Researcher: The target is the ferredoxin-type protein NapF from Vibrio.

Target sequence: MVDVQRRQFFSHFLQQAKKANSTPRTVPRPPTAVSEDEFIERCDGCGLCAEHCPNHIITIANDLAQLDLELSSCSHCSQCKIVCSTGALNSPVSDCLLRPTVTSTCNPHMAMYCAECRDSCPTLAITIEPNQPPSIDAVRCNGCNLCRTQCPTSAIEMSIVQKL

Starting minibinder: NRRLRRLLRRLVEEAKDKLIAIVRSLPPGASEEEKRRRGELFRREARKAMREKRALRRRIAAAQ

Predicted starting complex, target first:
């Protein structure tokens, strides 16, 4: 008996695995992390990236490195990539895969008096037009979280993006 | 330290409320001078709040 049904199951499983190969990132990873599937495979939770992060934004959870950006931002300094020996941080692109959303706490009247997010943005991704809240260029942004930490009214939320 | 993180969250909320109140207190039809003075007040209070937040974040980092 040829295992035709087992081959059909494997083919269906491979299609589902291909969809799952774009496993959604549910926590932010250090900025040079490879794809989520590859990252989970390669990261061994050794903690060297956390130890060498000058901003202390990397933690180990479930034996995997992730970012904790509650208090600080990423300088995109590559220290985590330099010390990682597993290849989990070998992406050629340095991007935290986070993008800011400006909430209604920052309305056009607020933007008349404040430009802290724009002035601090290292990639010049934030513009403020008259009588409008800040606008973010998602292509220029590298997900550093600096705009959120510098916002005096805490009007900025960061969300994970899966890719650009 | 959990206590320091609670203080930071409280500071963040108090600063937010104060800054929002400054902006909302501007009367309709306010003169350009009134707008300028309100902007100066806002920036002064925002800088004060950011200094306090930064100091508390440094204390939290030192306790880890």

Modeller: Every structure, gain, loss and neutral effect here is a computational estimate, not a measurement.

Researcher: What does V to K at binder position 12 do?

Modeller: It is expected to help, and this design becomes the current lead. V12 only grazes target S154, while K12 sits near target R148. Like charges normally repel, so the contacts don't explain the gain.

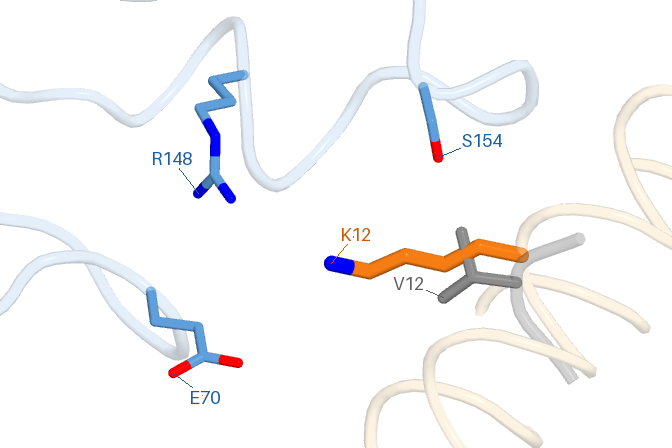
V to K at position 12 beside target E70, R148 and S154, with the old side chain gray, the new one orange and target residues blue. Only one of the repeated predictions is pictured each time, with dashes for its possible hydrogen bonds; the text follows the consensus of the predictions, so the two can differ.

Researcher: On that lead, what about K to I at position 35 and A to E at 46?

Modeller: The pair is predicted to be strongly deleterious, so the lead stays. Binder K35 brushes target Y113 and A46 rests against target P152, but the variant cannot be placed reliably. Glutamate may be too large and charged for that nonpolar contact.

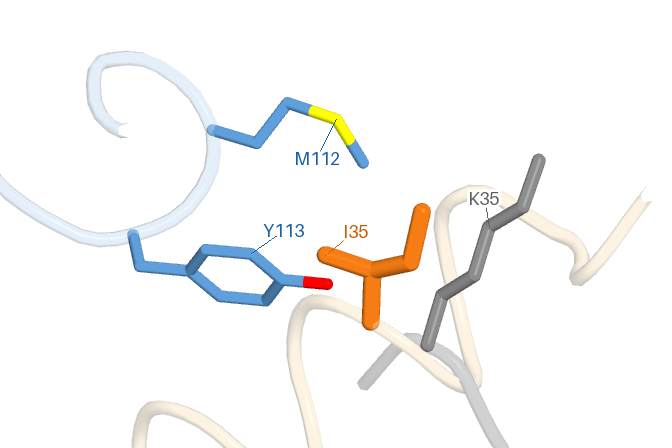
K to I at position 35 near target M112 and Y113, with the variant laid onto the earlier pose.

Researcher: R to Y at position 5, K to L at 16 and M to G at 50?

Modeller: This design is far less likely to bind, by the model, and is dropped. The old side chains provide, respectively, a salt bridge to target E70, packing against T105 and T153, and packing against Q150 and P152. No dependable pose emerges to show which matters most.

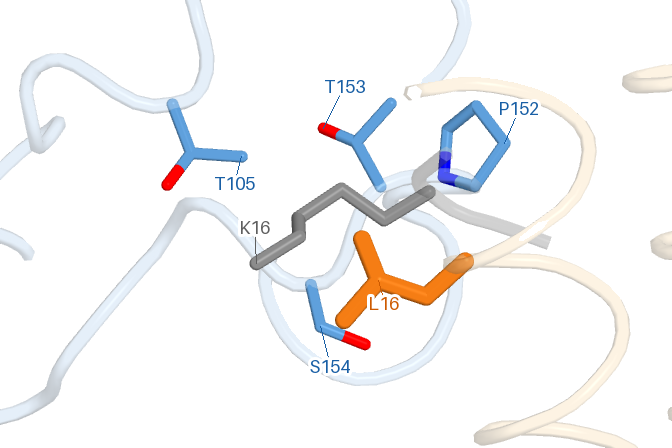
K to L at position 16, with target T105, P152, T153 and S154.

Researcher: I to H at position 20, A to E at 46 and R to P at 57?

Modeller: These are expected to hurt badly, leaving the lead unchanged. Binder I20 is peripheral, but R57 lies against target L71 and hydrogen-bonds to the T149 backbone. The variant's placement is uncertain. Proline may distort helix 2, and glutamate again replaces the alanine facing target P152.

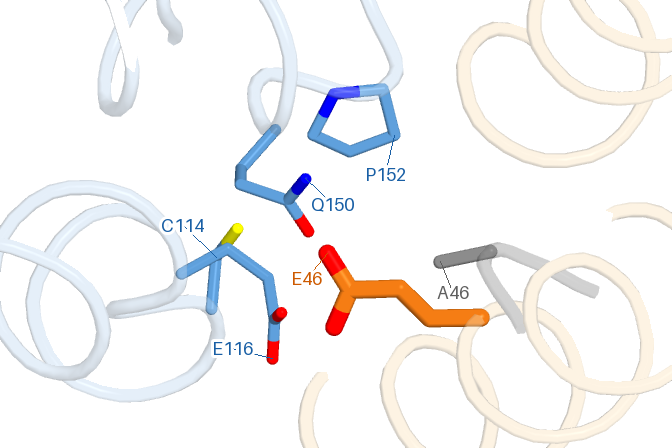
A to E at position 46, with target C114, E116, Q150 and P152.

Researcher: F to W at position 42 and A to L at 61?

Modeller: Together they are predicted to be beneficial, and both join the current lead. W42 keeps phenylalanine's contacts with target M110, Y113 and C114 and adds P152. L61 reaches target L71, where alanine has no steady contact, and binder R57 gains packing against target T149. Both larger side chains plausibly bury more nonpolar surface.

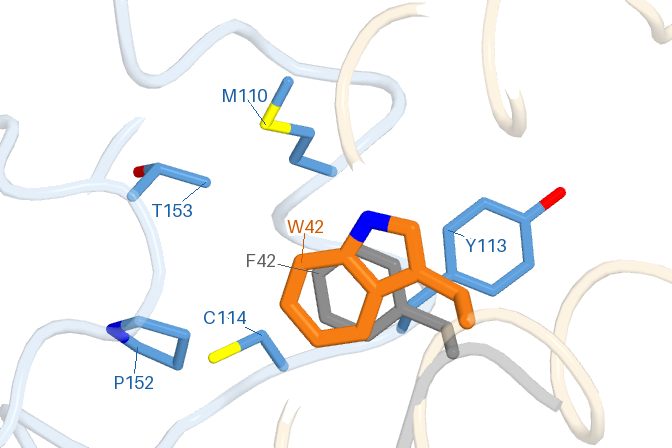
F to W at position 42, with target M110, Y113, C114 and P152.

Researcher: R to E at position 2 and K to E at 18?

Modeller: The predicted effect is about neutral, so neither is kept. Neither helix 1 position engages the target steadily before or after, which may be why reversing their charges matters little.

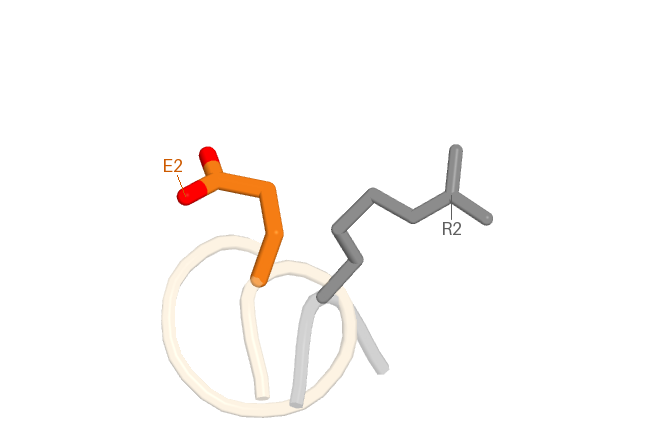
R to E at position 2, with no target residue close enough to draw.

Researcher: And R to E at both positions 2 and 36?

Modeller: That design is about as likely to bind, by the model, and the lead stays. Old and new side chains alike lack steady target contacts. Binder R57 loses its packing against target T149 without evident cost.

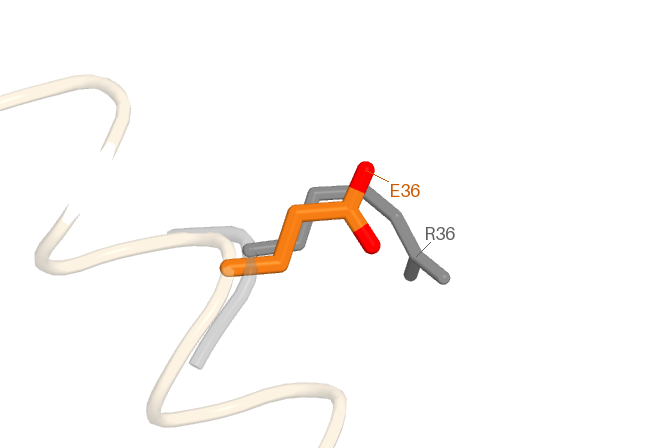
R to E at position 36, with no target residue within drawing range.

Researcher: What about R to Y at position 43?

Modeller: It is expected to hurt greatly and is discarded. Arginine skims target Y113 and tyrosine skims C114, but the interface shifts around them. Binder L19 and W42 both lose target P152, and W42 also loses C114. New packing against target N107, M110 and A111 apparently fails to compensate.

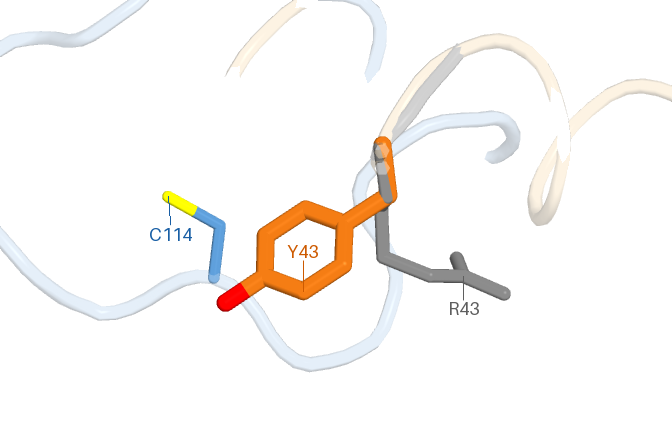
R to Y at position 43 near target C114, with the old binder laid onto the new pose.

Researcher: L to W at position 19 and R to K at 38?

Modeller: The prediction is strongly deleterious, so the lead holds. L19 fits against target P152 and T153, whereas W19 trades P152 for M110. Position 38 stays marginal. Binder L26 and K35 also meet target M110, and binder E32 hydrogen-bonds to target Y113, suggesting an unproductive shift toward that loop.

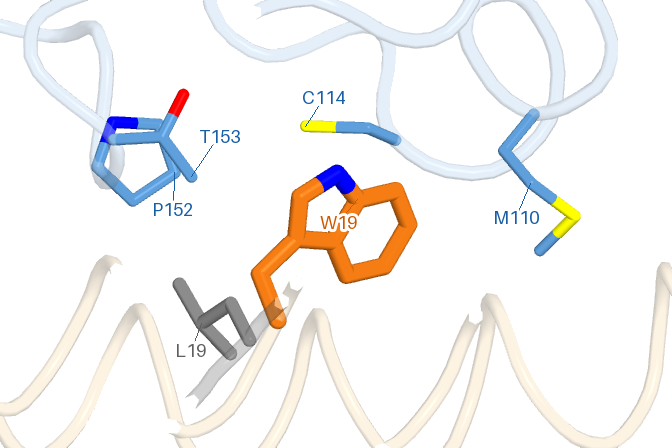
L to W at position 19, with target M110, C114, P152 and T153.

Researcher: L to R at position 26 and G to P at 39?

Modeller: These are predicted to be roughly neutral and aren't carried forward. Position 26, in the binder's loop, gives up a faint contact with target Y113, while P39 packs against that ring more fully than glycine. The effects may be small or may cancel.

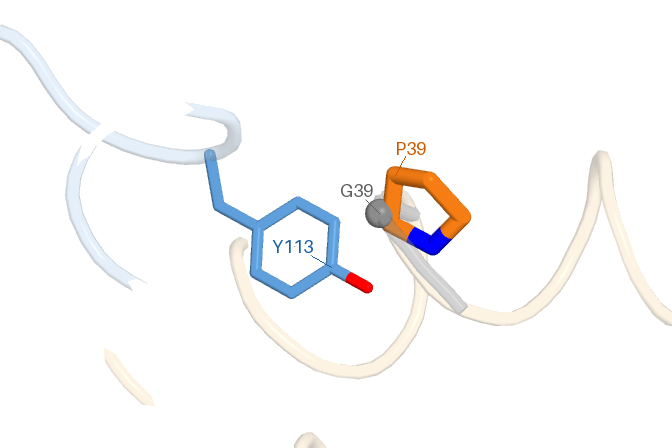
G to P at position 39, with target Y113.

Researcher: K to Y at position 16, L to Q at 19 and K to L at 35?

Modeller: Binding becomes much less likely, by the model, and the lead stays. Binder K16 normally meets target T105, L19 covers target P152 and T153, and K35 is peripheral. Polar glutamine may suit leucine's site poorly, though there is no trustworthy pose to inspect.

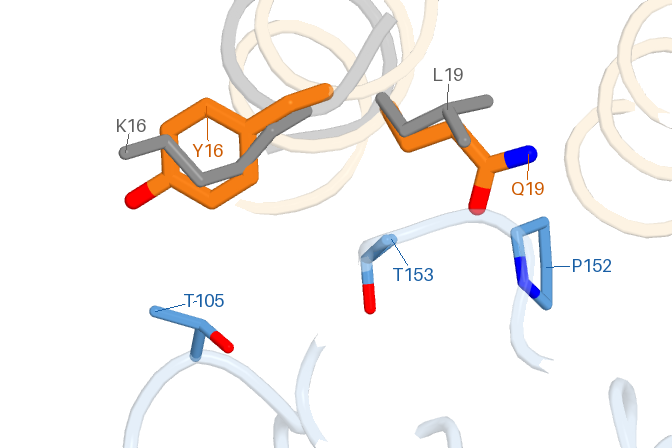
L to Q at position 19 and K to Y at 16, with target T105, P152 and T153.

Researcher: L to I at position 19 and I to F at 60?

Modeller: They are expected to hurt severely and are dropped. I19 keeps target T153 but loses P152, as do binder W42 and K53. F60 adds target H56 to its L71 contact, while binder L61 loses L71. Altered branching at 19 or extra bulk at 60 may disturb the fit.

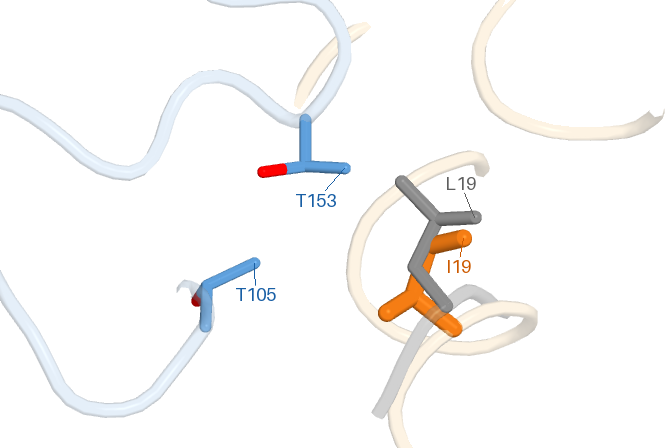
L to I at position 19 near target T105 and T153, with the old binder laid onto the new pose.

Researcher: W to M at position 42 and R to N at 57?

Modeller: This pair is predicted to be highly deleterious, so neither is kept. M42 retains target M110 and Y113 but loses C114 and P152. N57 hydrogen-bonds to the backbone of target L71 instead of T149. Both smaller side chains may lack the necessary reach.

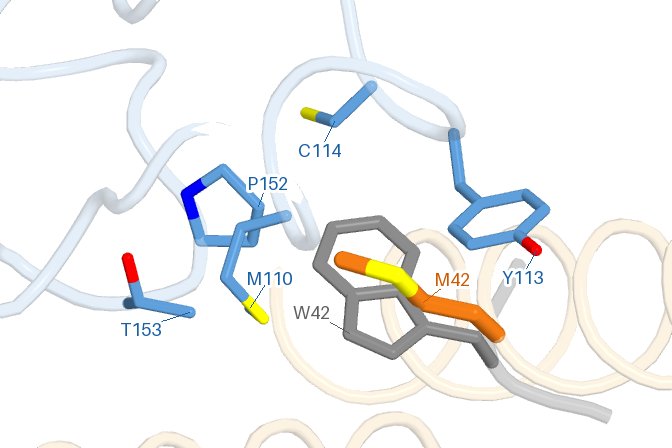
W to M at position 42, with target M110, Y113, C114 and P152.

Researcher: R to E at position 2, L to R at 7 and K to I at 53?

Modeller: This design is more likely to bind, by the model, and becomes the current lead. Positions 2 and 7 have no steady target contact either way, and I53 gives up lysine's hydrogen bond to the target's P152 backbone. That bond seems dispensable, but the contacts leave the improvement unexplained.

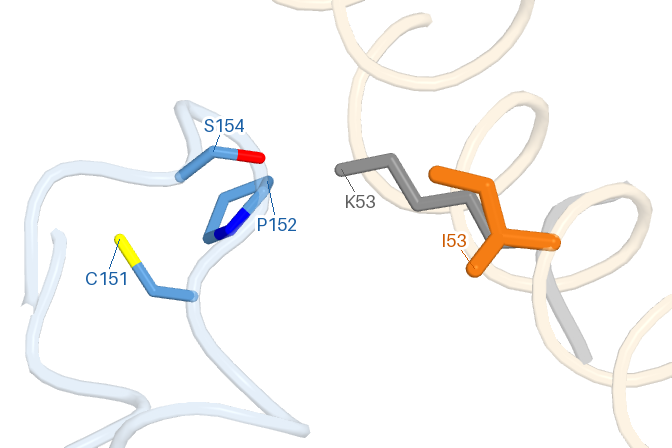
K to I at position 53, with target C151, P152 and S154.

Researcher: L to Y at position 8, V to P at 23 and L to A at 61?

Modeller: They are expected to hurt, and the lead stands. Y8 packs more fully than leucine against target L71, but A61 no longer reaches it. P23 keeps valine's contact with target M110, though proline may strain helix 1, where K16 loses target T105.

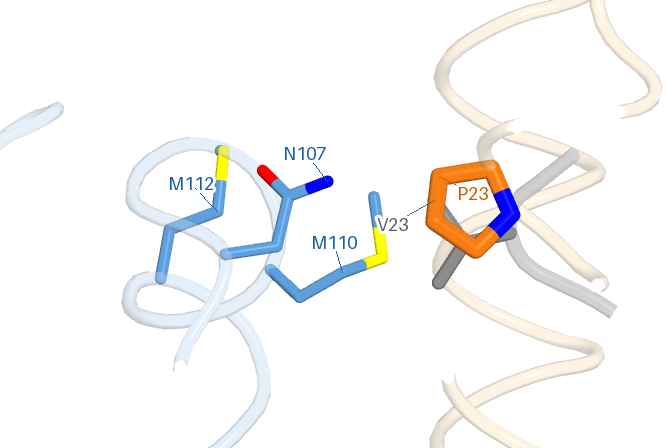
V to P at position 23, with target N107, M110 and M112.

Researcher: V to M at position 23, G to F at 39 and M to H at 50?

Modeller: The set is predicted to be strongly deleterious and is discarded. M23 still meets target M110, and F39 newly reaches M110 and Y113. H50 replaces methionine's packing against target Q150 and P152 with a hydrogen bond to Q150, while binder R54 loses its own. Lost packing or crowding could be responsible.

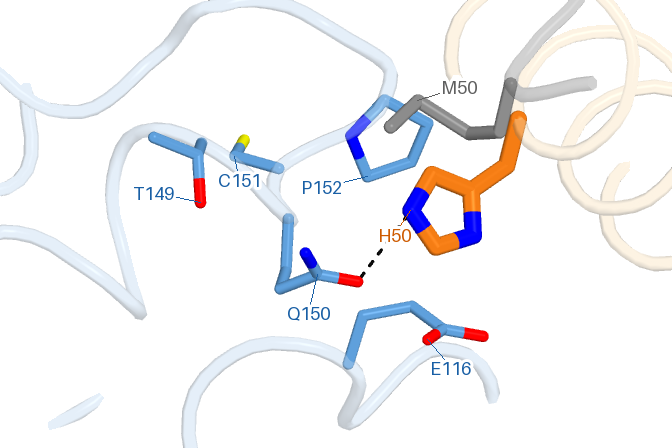
M to H at position 50, with target T149, Q150 and P152.

Researcher: L to M at position 19, R to Y at 38 and L to N at 61?

Modeller: By the model, this design is far less likely to bind, so the lead remains. M19 holds target T153 but loses P152, N61 only grazes target L71, and Y38 gains just a glancing contact with target M110. Losing the two leucines' packing probably contributes.

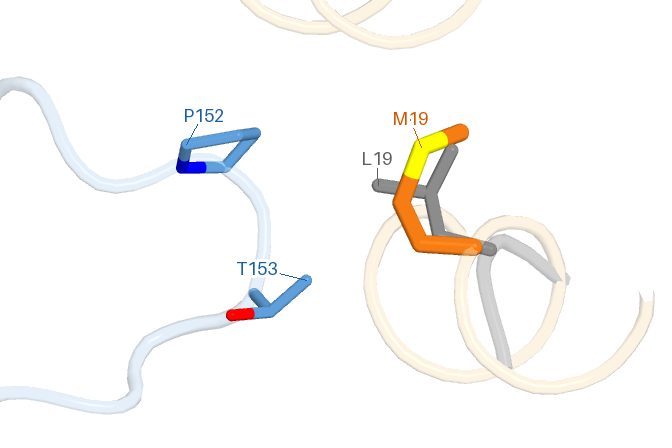
L to M at position 19, with target P152 and T153.

Researcher: R to F at position 57?

Modeller: That substitution is expected to hurt greatly and isn't kept. Phenylalanine retains target L71 and adds S72, but loses T149 and cannot donate arginine's hydrogen bond to its backbone. Binder R5 also loses its salt bridges to target D68 and E70, suggesting that R57 helps position the whole binder.

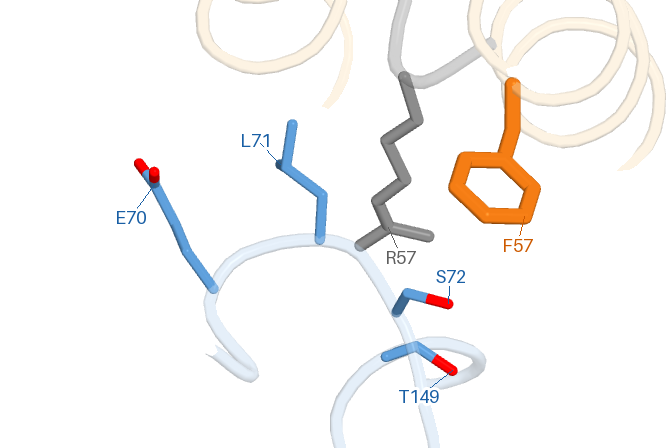
R to F at position 57, with target E70, L71, S72 and T149.

Researcher: Which design is best overall?

Modeller: The current lead, which by the model is far more likely to bind than the start and has a confidently predicted interface. It carries R to E at position 2, L to R at 7, V to K at 12, F to W at 42, K to I at 53 and A to L at 61.

Final sequence: NERLRRRLRRLKEEAKDKLIAIVRSLPPGASEEEKRRRGELWRREARKAMREIRALRRRILAAQ

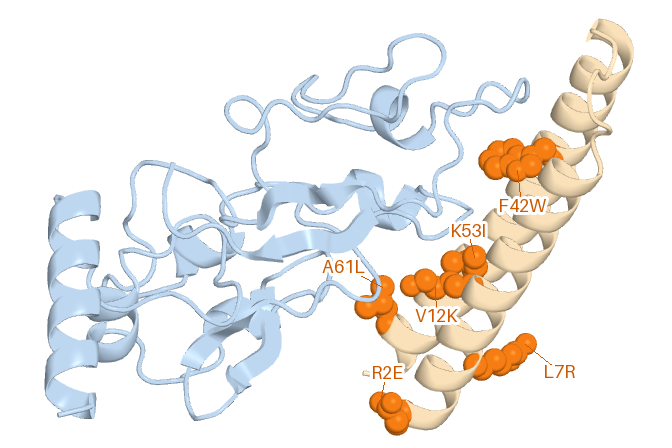
The final complex, with the target pale blue, the binder pale orange and side chains that differ from the start as orange spheres.

Researcher: What does this target want from a binder?

Modeller: The predictions favor nonpolar packing around target P152, from leucine at binder position 19, a large aromatic at 42, alanine at 46 and methionine at 50. They also favor aliphatic side chains at 60 and 61 against target L71. These preferences are inferred from combined substitutions, whereas lysine over valine at 12, and arginine over the aromatics tried at 43 and 57, rest on single ones. Modelled polar anchors link binder R57 to the target's T149 backbone, binder R54 to target Q150, and binder R5 and R9 to target E70.

The predictions argue against trading target P152 for contacts around M110 and, less certainly, against glutamate at binder position 46 or proline at 23 or 57. Charge reversals away from the interface appear tolerated.